How does an antibody grip a surface where an arginine, two aspartates and exposed hydrophobic side chains lie close together? Charges taken out of water need partners, while nonpolar groups need a matching shape. That was the problem posed by this site on bacterial large ribosomal subunit protein bL27. Every structure and binding verdict here came from computation, not experiment.

The target sequence was: MAHKKAGGSGHNGRDSNPKYRGVKVADGQEVLPGGVIIRQCGTHFHPGEGTDIGRDYTIFAITQGVVKFQRVGKTGKRVVVLPKAN

The starting antibody Fv was: VH: EVQLVQSGAEVKKPGESLKISCKGSGYDFISKEIGWVRQMPGKGLEWMGDIFPLTGITTYSEKFKVQVTISADKSISTAYLQWSSLKASDTAMYYCARFQKVRPGSAINYMEYWGQGTLVTVSS VL: DIVMTQTPLSLSVTPGQPASISCRSSQSLVDSDGDTGLHWYLQKPGQSPQLLIYKASDRASGVPDRFSGSGSGTDFTLKISRVEAEDVGVYYCSQTVDVPITFGQGTKVEIK

Modelled complex:
């Protein structure tokens, strides 16, 4: 609930961005190695193939390809980078 | 074989700038975080911050955030710790260390390999 | 900040005898994925720190099996089953679960 209310509304009791406001690359978009995909405050999204996570929970590409967001189980979310189709 | 080779000891005066280096070899330099750890004379270990060379993203201890700059030059596999204005209280041993994740995709890591240390002495 | 408290701070051991070092954290060191972010380092006199144990219980490459780590949550122990002369130095526990990364105060191990 808080992640929608905090986003872009100027919410002063929350961070300036809600938990998901740090998505920097949309599903289906291309990235290069080192490209930041998600900034987050905890592990809302988990890294998958072609990605890695930093100490601050930022998820970034480690390979070139196309970003894909996936659900894992009931509550899990994962980000992968898949090879680009030629 | 993984090696972290640090620049040599420094003797400086208060107010001077300084940039010390840590050159990594034996692994894919950009794929691993490099951190800096301070050890004041006779004291324990303090994490100062780290950098992920692939992304350029740095994380700092709040204690050191405005005092130092951490950077990396991917082309020569080298990380840096830099002061714009040294103080006598900066006298310490500084280690670089390469992090390793506890498993692929974990946010949890540990300092697997350490440099030999760079002694910085700041006195008038 | 997660506070790491080591006991004892100093330990004098007869060669061949066991040694045990405790490390307590102010918060759980198990993350949401079940990974434990507690690690042990040894700094021998005049040397850089070196990794001994990671993930509370996993020995680093080249570390003798007389070193073992155990514990979970907030309470961790490093044991040396038979202390040798080369084991002297300062032992640090450290957590990497949360920023800032923090170390215990260190436990100095000496030979009697």
């Amino acid at each position: 609930m808080a992640h929608k209310k905090a986003g872009g509304s100027g919410h002063n009791g929350r961070d300036s961005n809600p938990k998901y406001r740090g998505v920097k690359v949309a599903d289906g978009q291309e990235v290069l190695p080192g490209g930041v995909i998600i900034r987050q405050c905890g592990t809302h999204f988990h890294p998958g193939e072609g990605t890695d996570i930093g100490r601050d929970y930022t998820i970034f590409a480690i390979t070139q390809g196309v970003v894909k967001f996936q659900r894992v189980g009931k509550t899990g979310k994962r980000v992968v980078v898949l090879p680009k189709a030629n | 074989e993984v090696q972290l080779v640090q620049s040599g000891a420094e003797v400086k005066k208060p107010g001077e700038s300084l940039k010390i280096s840590c050159k990594g070899s034996g692994y894919d330099f950009i794929s691993k975080e490099i951190g800096w750890v301070r050890q004041m004379p006779g004291k324990g270990l303090e994490w100062m911050g780290d950098i992920f060379p692939l992304t350029g993203i740095t994380t700092y201890s709040e204690k050191f955030k405005v005092q130092v700059t951490i950077s990396a030059d991917k082309s020569i596999s080298t990380a840096y710790l830099q002061w714009s204005s040294l103080k006598a209280s900066d006298t310490a041993m500084y280690y670089c260390a390469r992090f390793q994740k506890v498993r692929p995709g974990s946010a949890i890591n540990y300092m697997e390999y350490w440099g030999q240390g760079t002694l910085v002495t700041v006195s008038s | 900040d997660i506070v790491m408290t080591q006991t004892p701070l100093s330990l004098s051991v007869t060669p061949g005898q066991p040694a045990s070092i405790s490390c307590r954290s102010s918060q759980s060191l198990v993350d949401s994925d079940g990974d434990t972010g507690l690690h042990w380092y040894l700094q021998k006199p005049g040397q850089s720190p070196q990794l001994l144990i990671y993930k509370a219980s996993d020995r680093a490459s080249g570390v003798p099996d007389r070193f073992s780590g155990s514990g979970s949550g907030t309470d961790f122990t490093l044991k040396i089953s038979r202390v040798e002369a080369e084991d002297v130095g300062v032992y640090y526990c450290s957590q990497t679960v949360d920023v800032p990364i923090t170390f215990g105060q260190g436990t100095k191990v000496e030979i009697k």

Numbering ran sequentially along each chain. Antibody residues are marked heavy or light, and all others belong to the target. Each mutant was built on the best design so far, the incumbent, and compared with it.

Heavy K101S shortened a CDR-H3 lysine that formed a salt bridge with target D52 and a hydrogen bond to the I53 backbone. Predicted binding was reduced. No reliable pose emerged, plausibly because serine lacked both the charge and the reach.

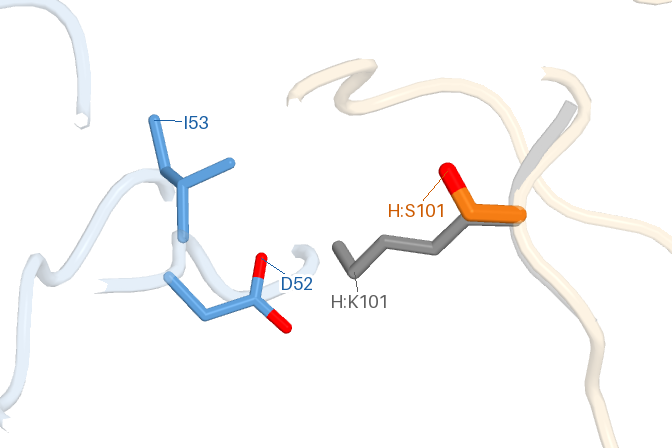
Heavy K101S is overlaid on the earlier pose near target D52 and I53, with the old side chain gray, the new orange and the target blue. These views use one predicted model apiece and draw its polar contacts as dashes; the text goes by what most predictions agree on, which may be fewer bonds.

Heavy K101F offered the same partners, D52 and I53, an aromatic ring. The modelled interaction got weaker, and the placement was uncertain. Bulk apparently could not replace a charged hydrogen-bond donor.

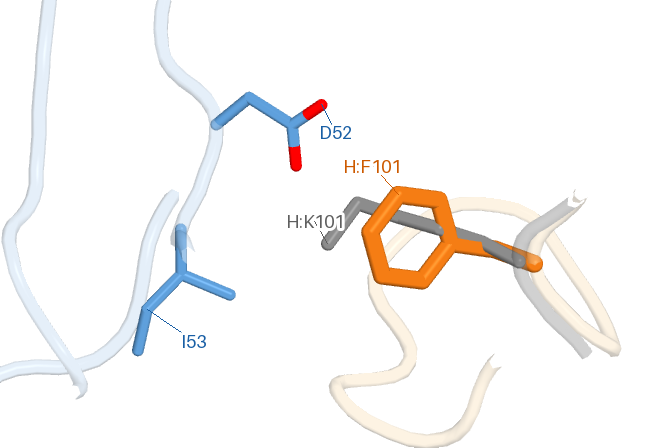
Heavy K101F is overlaid on the earlier pose near target D52 and I53.

Heavy G105P replaced a CDR-H3 glycine that grazed P47, D52 and I53. This reduced predicted binding and left no dependable pose. Proline may have restricted a backbone that needed glycine's freedom.

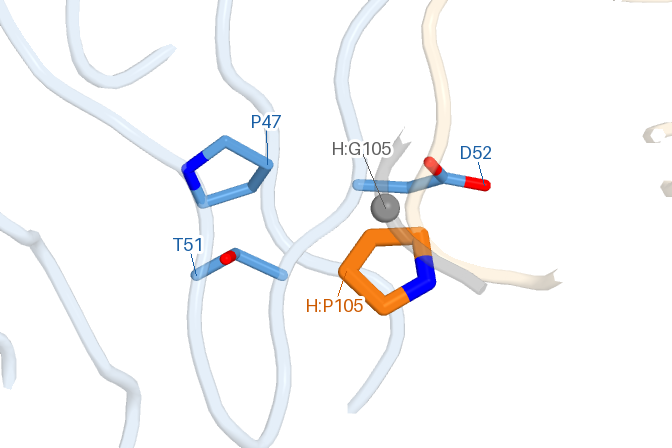
Heavy G105P appears with target P47, T51 and D52.

Heavy N109H, also in CDR-H3, changed an asparagine hydrogen-bonded to R55. Predicted binding was essentially unchanged, so the incumbent stayed. Histidine rested against R55, and light D33 gained a hydrogen bond to H46, perhaps offsetting the lost one.

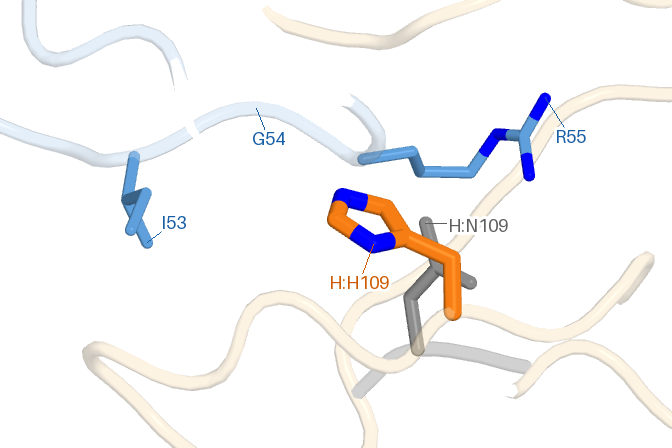
Heavy N109H appears with target I53, G54 and R55.

In CDR-L3, light I101Y enlarged a residue lying against R55. The modelled interaction weakened. The complex had no trustworthy arrangement, possibly because tyrosine crowded the arginine.

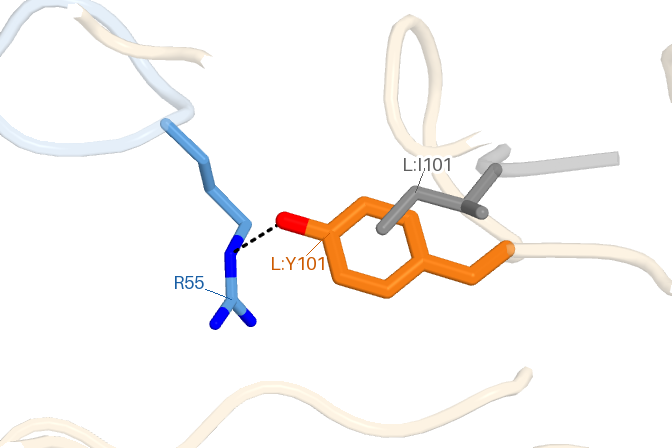
Light I101Y appears with target R55.

Heavy L54I moved the branch point of a CDR-H2 side chain touching P33, G34, F60 and I62. Predicted binding improved, and this mutant became the incumbent. Isoleucine kept the same neighbours and probably fitted them better. The bond from light D33 to H46 appeared again, though it had brought no net gain before.

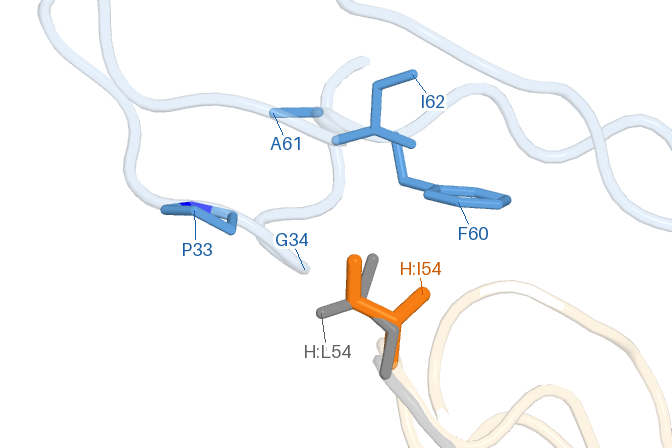
Heavy L54I appears with target P33, G34, F60 and I62.

Nearby, heavy I57N put an amide where isoleucine had leaned on target T58. The result was reduced predicted binding. Asparagine made no lasting contact, suggesting that nonpolar contact had been given up for nothing.

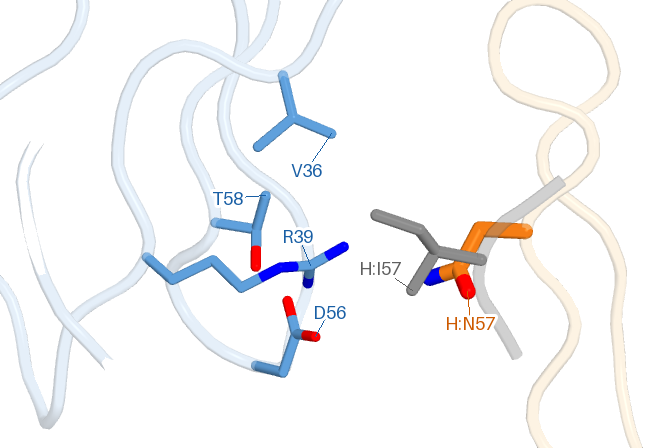
Heavy I57N appears with target V36, R39, D56 and T58.

Heavy N109W exchanged the asparagine bonded to R55 for tryptophan. The modelled interaction got much weaker, with no credible pose. Since histidine had been tolerated, the larger ring system probably exceeded the available room.

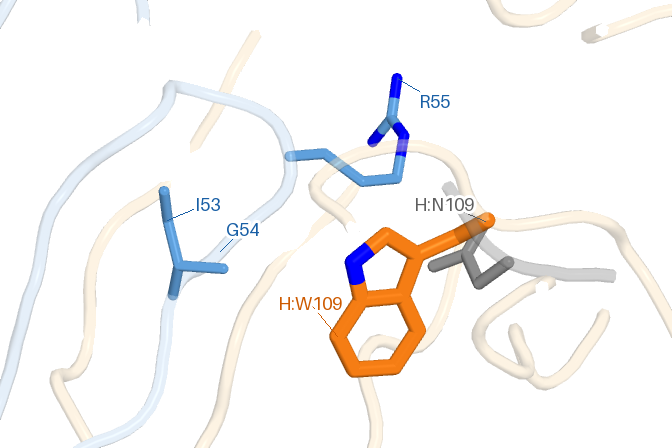
Heavy N109W appears with target I53, G54 and R55.

Heavy F52L/K101Q/A107S/N109R altered residues that contacted, respectively, G54 and F60, D52 and I53, Y57, and R55. Predicted binding was greatly reduced, and the antibody could not be placed reliably. Losing a salt bridge and bringing a positive charge near R55 were both plausible causes, but neither was isolated.

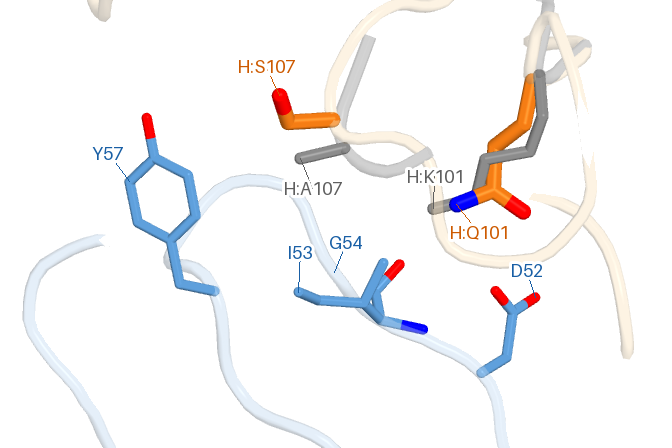
Heavy K101Q/A107S is overlaid on the earlier pose near target D52, I53, G54 and Y57.

Heavy K101E reversed the charge of the lysine that held D52 and the I53 backbone. A far weaker modelled interaction followed, without a settled pose. Repulsion from D52 would explain a large loss, on top of the salt bridge that serine and phenylalanine also forfeited.

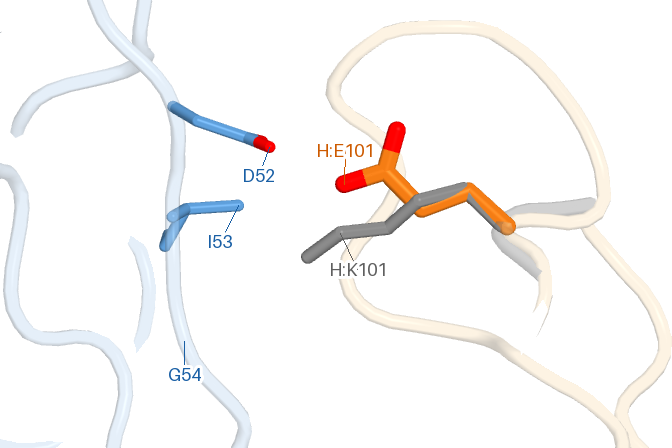
Heavy K101E is overlaid on the earlier pose near target D52, I53 and G54.

Heavy N109Q lengthened the side chain bonded to R55 by one methylene. The modelled interaction got stronger, and the substitution joined heavy L54I in the incumbent. Glutamine lay against R55, heavy K101 added packing with I53, and heavy E33 traded its R55 salt bridge for packing and a bond to that residue's backbone. Heavy I54 let go of P33, and light V99 of R55. A flexible, medium-sized side chain seemingly filled this space better than either ring.

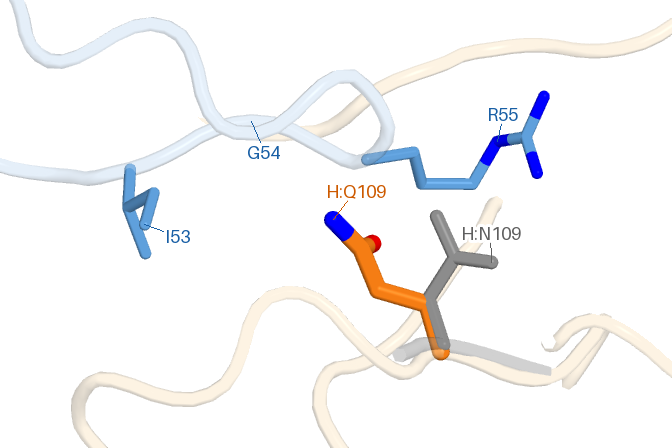
Heavy N109Q appears with target I53, G54 and R55, the old binder overlaid on the new pose.

Heavy D28N neutralized a CDR-H1 aspartate that had no persistent target contact. Predicted binding was about the same, and the substitution was not kept. Asparagine found no partner either, presumably lying too far away.

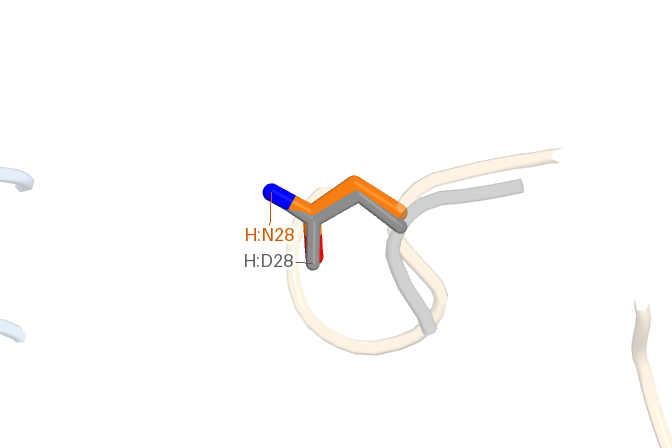
Heavy D28N appears with no target residue close enough to draw.

Heavy I57Q placed a longer amide at the position touching target T58. Predicted binding was reduced, although glutamine hydrogen-bonded to D56 and heavy E33 regained its salt bridge. Heavy K101 lost its packing with I53. Both amides had now fared worse than isoleucine, perhaps because stripping water from them cost more than they repaid.

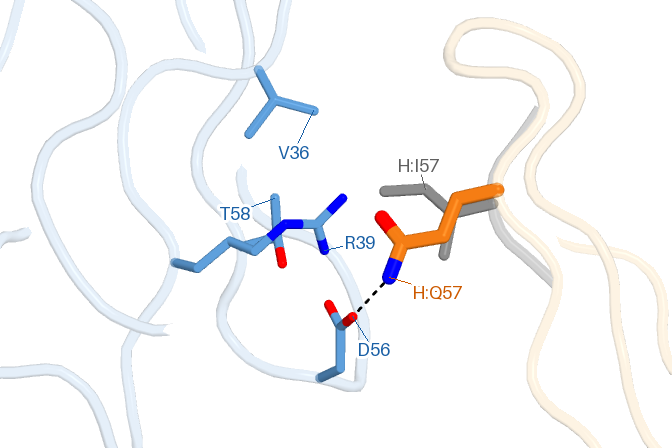
Heavy I57Q appears with target V36, R39, D56 and T58.

The next mutant combined heavy T58S/K101Q/A107S with light V97L. The threonine had no stable contact, the lysine held D52 and I53, the alanine touched I53 and Y57, and the valine only brushed Y57. The modelled interaction became much weaker, and the pose shifted. Glutamine hydrogen-bonded to D52 and the I53 backbone without a salt bridge, while heavy S107 kept only Y57. Lost charge fitted the earlier lysine results, but the other substitutions could have contributed.

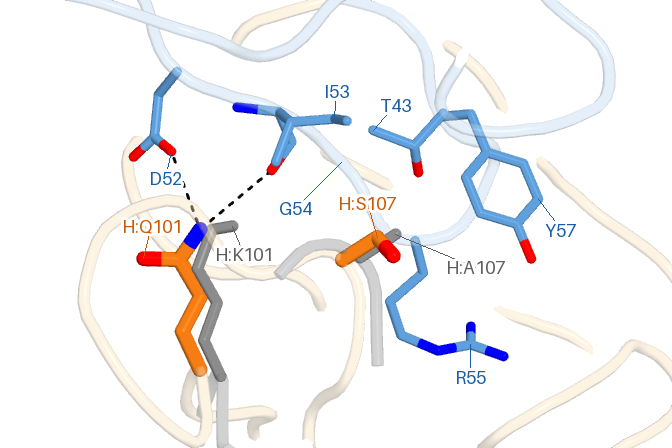
Heavy K101Q/A107S appears with target residues including D52, I53 and Y57.

Heavy D50G removed a CDR-H2 carboxylate that formed a salt bridge with R55. Predicted binding fell sharply. Glycine held no contact, and although heavy E33 recovered its own bridge to R55, that apparently could not make up for the aspartate.

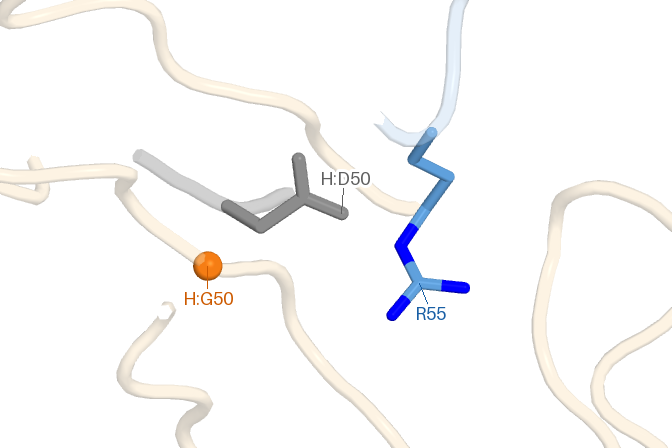
Heavy D50G appears with target R55.

In CDR-H1, heavy E33Y replaced the glutamate that lay along R55 and bonded to its backbone. The modelled interaction was far weaker. Tyrosine kept both contacts and added G54, but heavy F52, I57 and K101 lost packing with G54, T58 and I53, respectively. The ring may have displaced its neighbours, while also removing negative charge near R55.

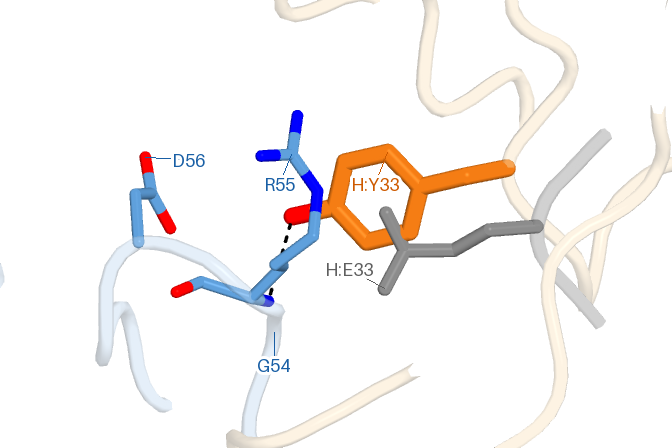
Heavy E33Y appears with target G54, R55 and D56.

Heavy S31T/F52L/Q100A came together with light V99S. Of the old residues, only the phenylalanine engaged the target consistently, at G54 and F60. Predicted binding was improved, and all four entered the incumbent. Leucine retained F60, threonine grazed I62, and the other two remained without steady partners. Heavy E33 regained its salt bridge while keeping its backbone bond, heavy I54 recovered P33, and heavy I57 lost target T58. A better overall fit seemed likely, but no single substitution could take the credit.

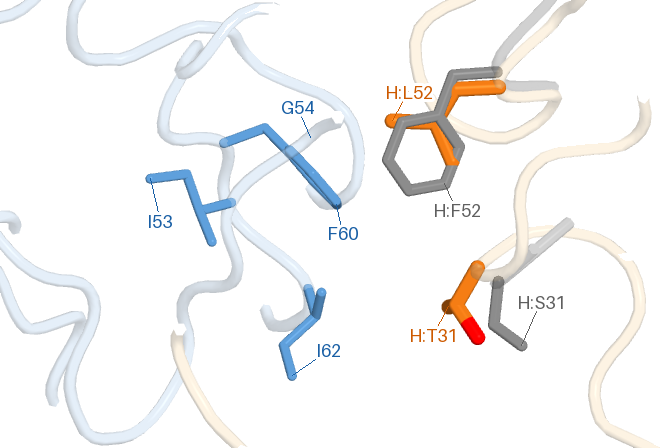
Heavy S31T/F52L appears with target I53, G54, F60 and I62.

Heavy I54F put a ring where isoleucine met P33, G34 and F60. The modelled interaction got weaker. Phenylalanine kept those neighbours and reached I62, and heavy I57 regained target T58, but heavy T55 lost G34. As with leucine, shape seemed to matter more than the extent of contact.

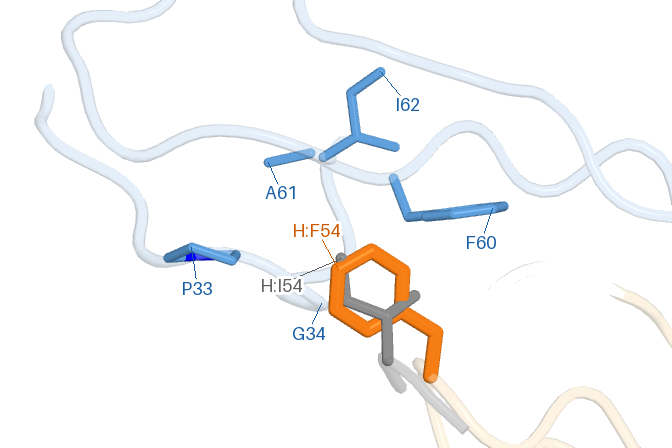
Heavy I54F appears with target P33, G34, F60 and I62.

The best design therefore carried heavy S31T/F52L/L54I/Q100A/N109Q and light V99S. Its predicted binding was greatly improved over the start, and its interface was modelled with confidence.

Its sequence was: VH: EVQLVQSGAEVKKPGESLKISCKGSGYDFITKEIGWVRQMPGKGLEWMGDILPITGITTYSEKFKVQVTISADKSISTAYLQWSSLKASDTAMYYCARFAKVRPGSAIQYMEYWGQGTLVTVSS VL: DIVMTQTPLSLSVTPGQPASISCRSSQSLVDSDGDTGLHWYLQKPGQSPQLLIYKASDRASGVPDRFSGSGSGTDFTLKISRVEAEDVGVYYCSQTVDSPITFGQGTKVEIK

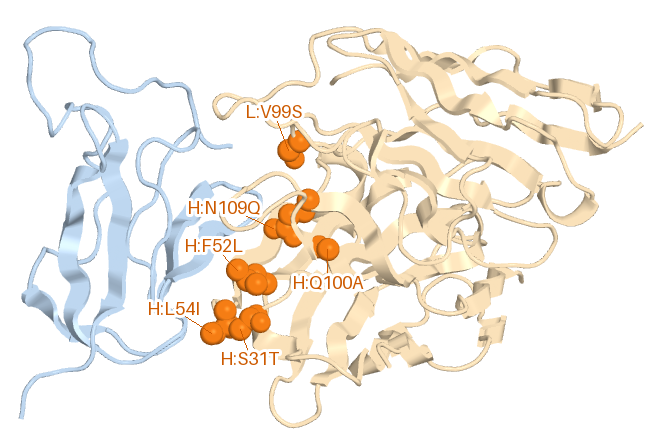
The whole final complex shows the target in pale blue, the binder in pale orange and the substituted side chains as orange spheres.

So what did this target want? The predictions favored enclosing R55 with two acids, heavy E33 and D50, and with snug contacts from heavy F99, heavy Q109 and light I101. They favored a long, positive side chain at heavy 101 for D52 and the I53 backbone, with the small heavy A107 against I53 and Y57. Over the patch around F60, they favored isoleucine at heavy 54, flanked by heavy L52 and T55.

They argued against removing the charges at heavy 33, 50 or 101, and against amides at heavy 57 or proline at heavy 105. They also disfavored bulky aromatics where a smaller side chain already fitted: phenylalanine at heavy 54, tryptophan at heavy 109 and tyrosine at light 101.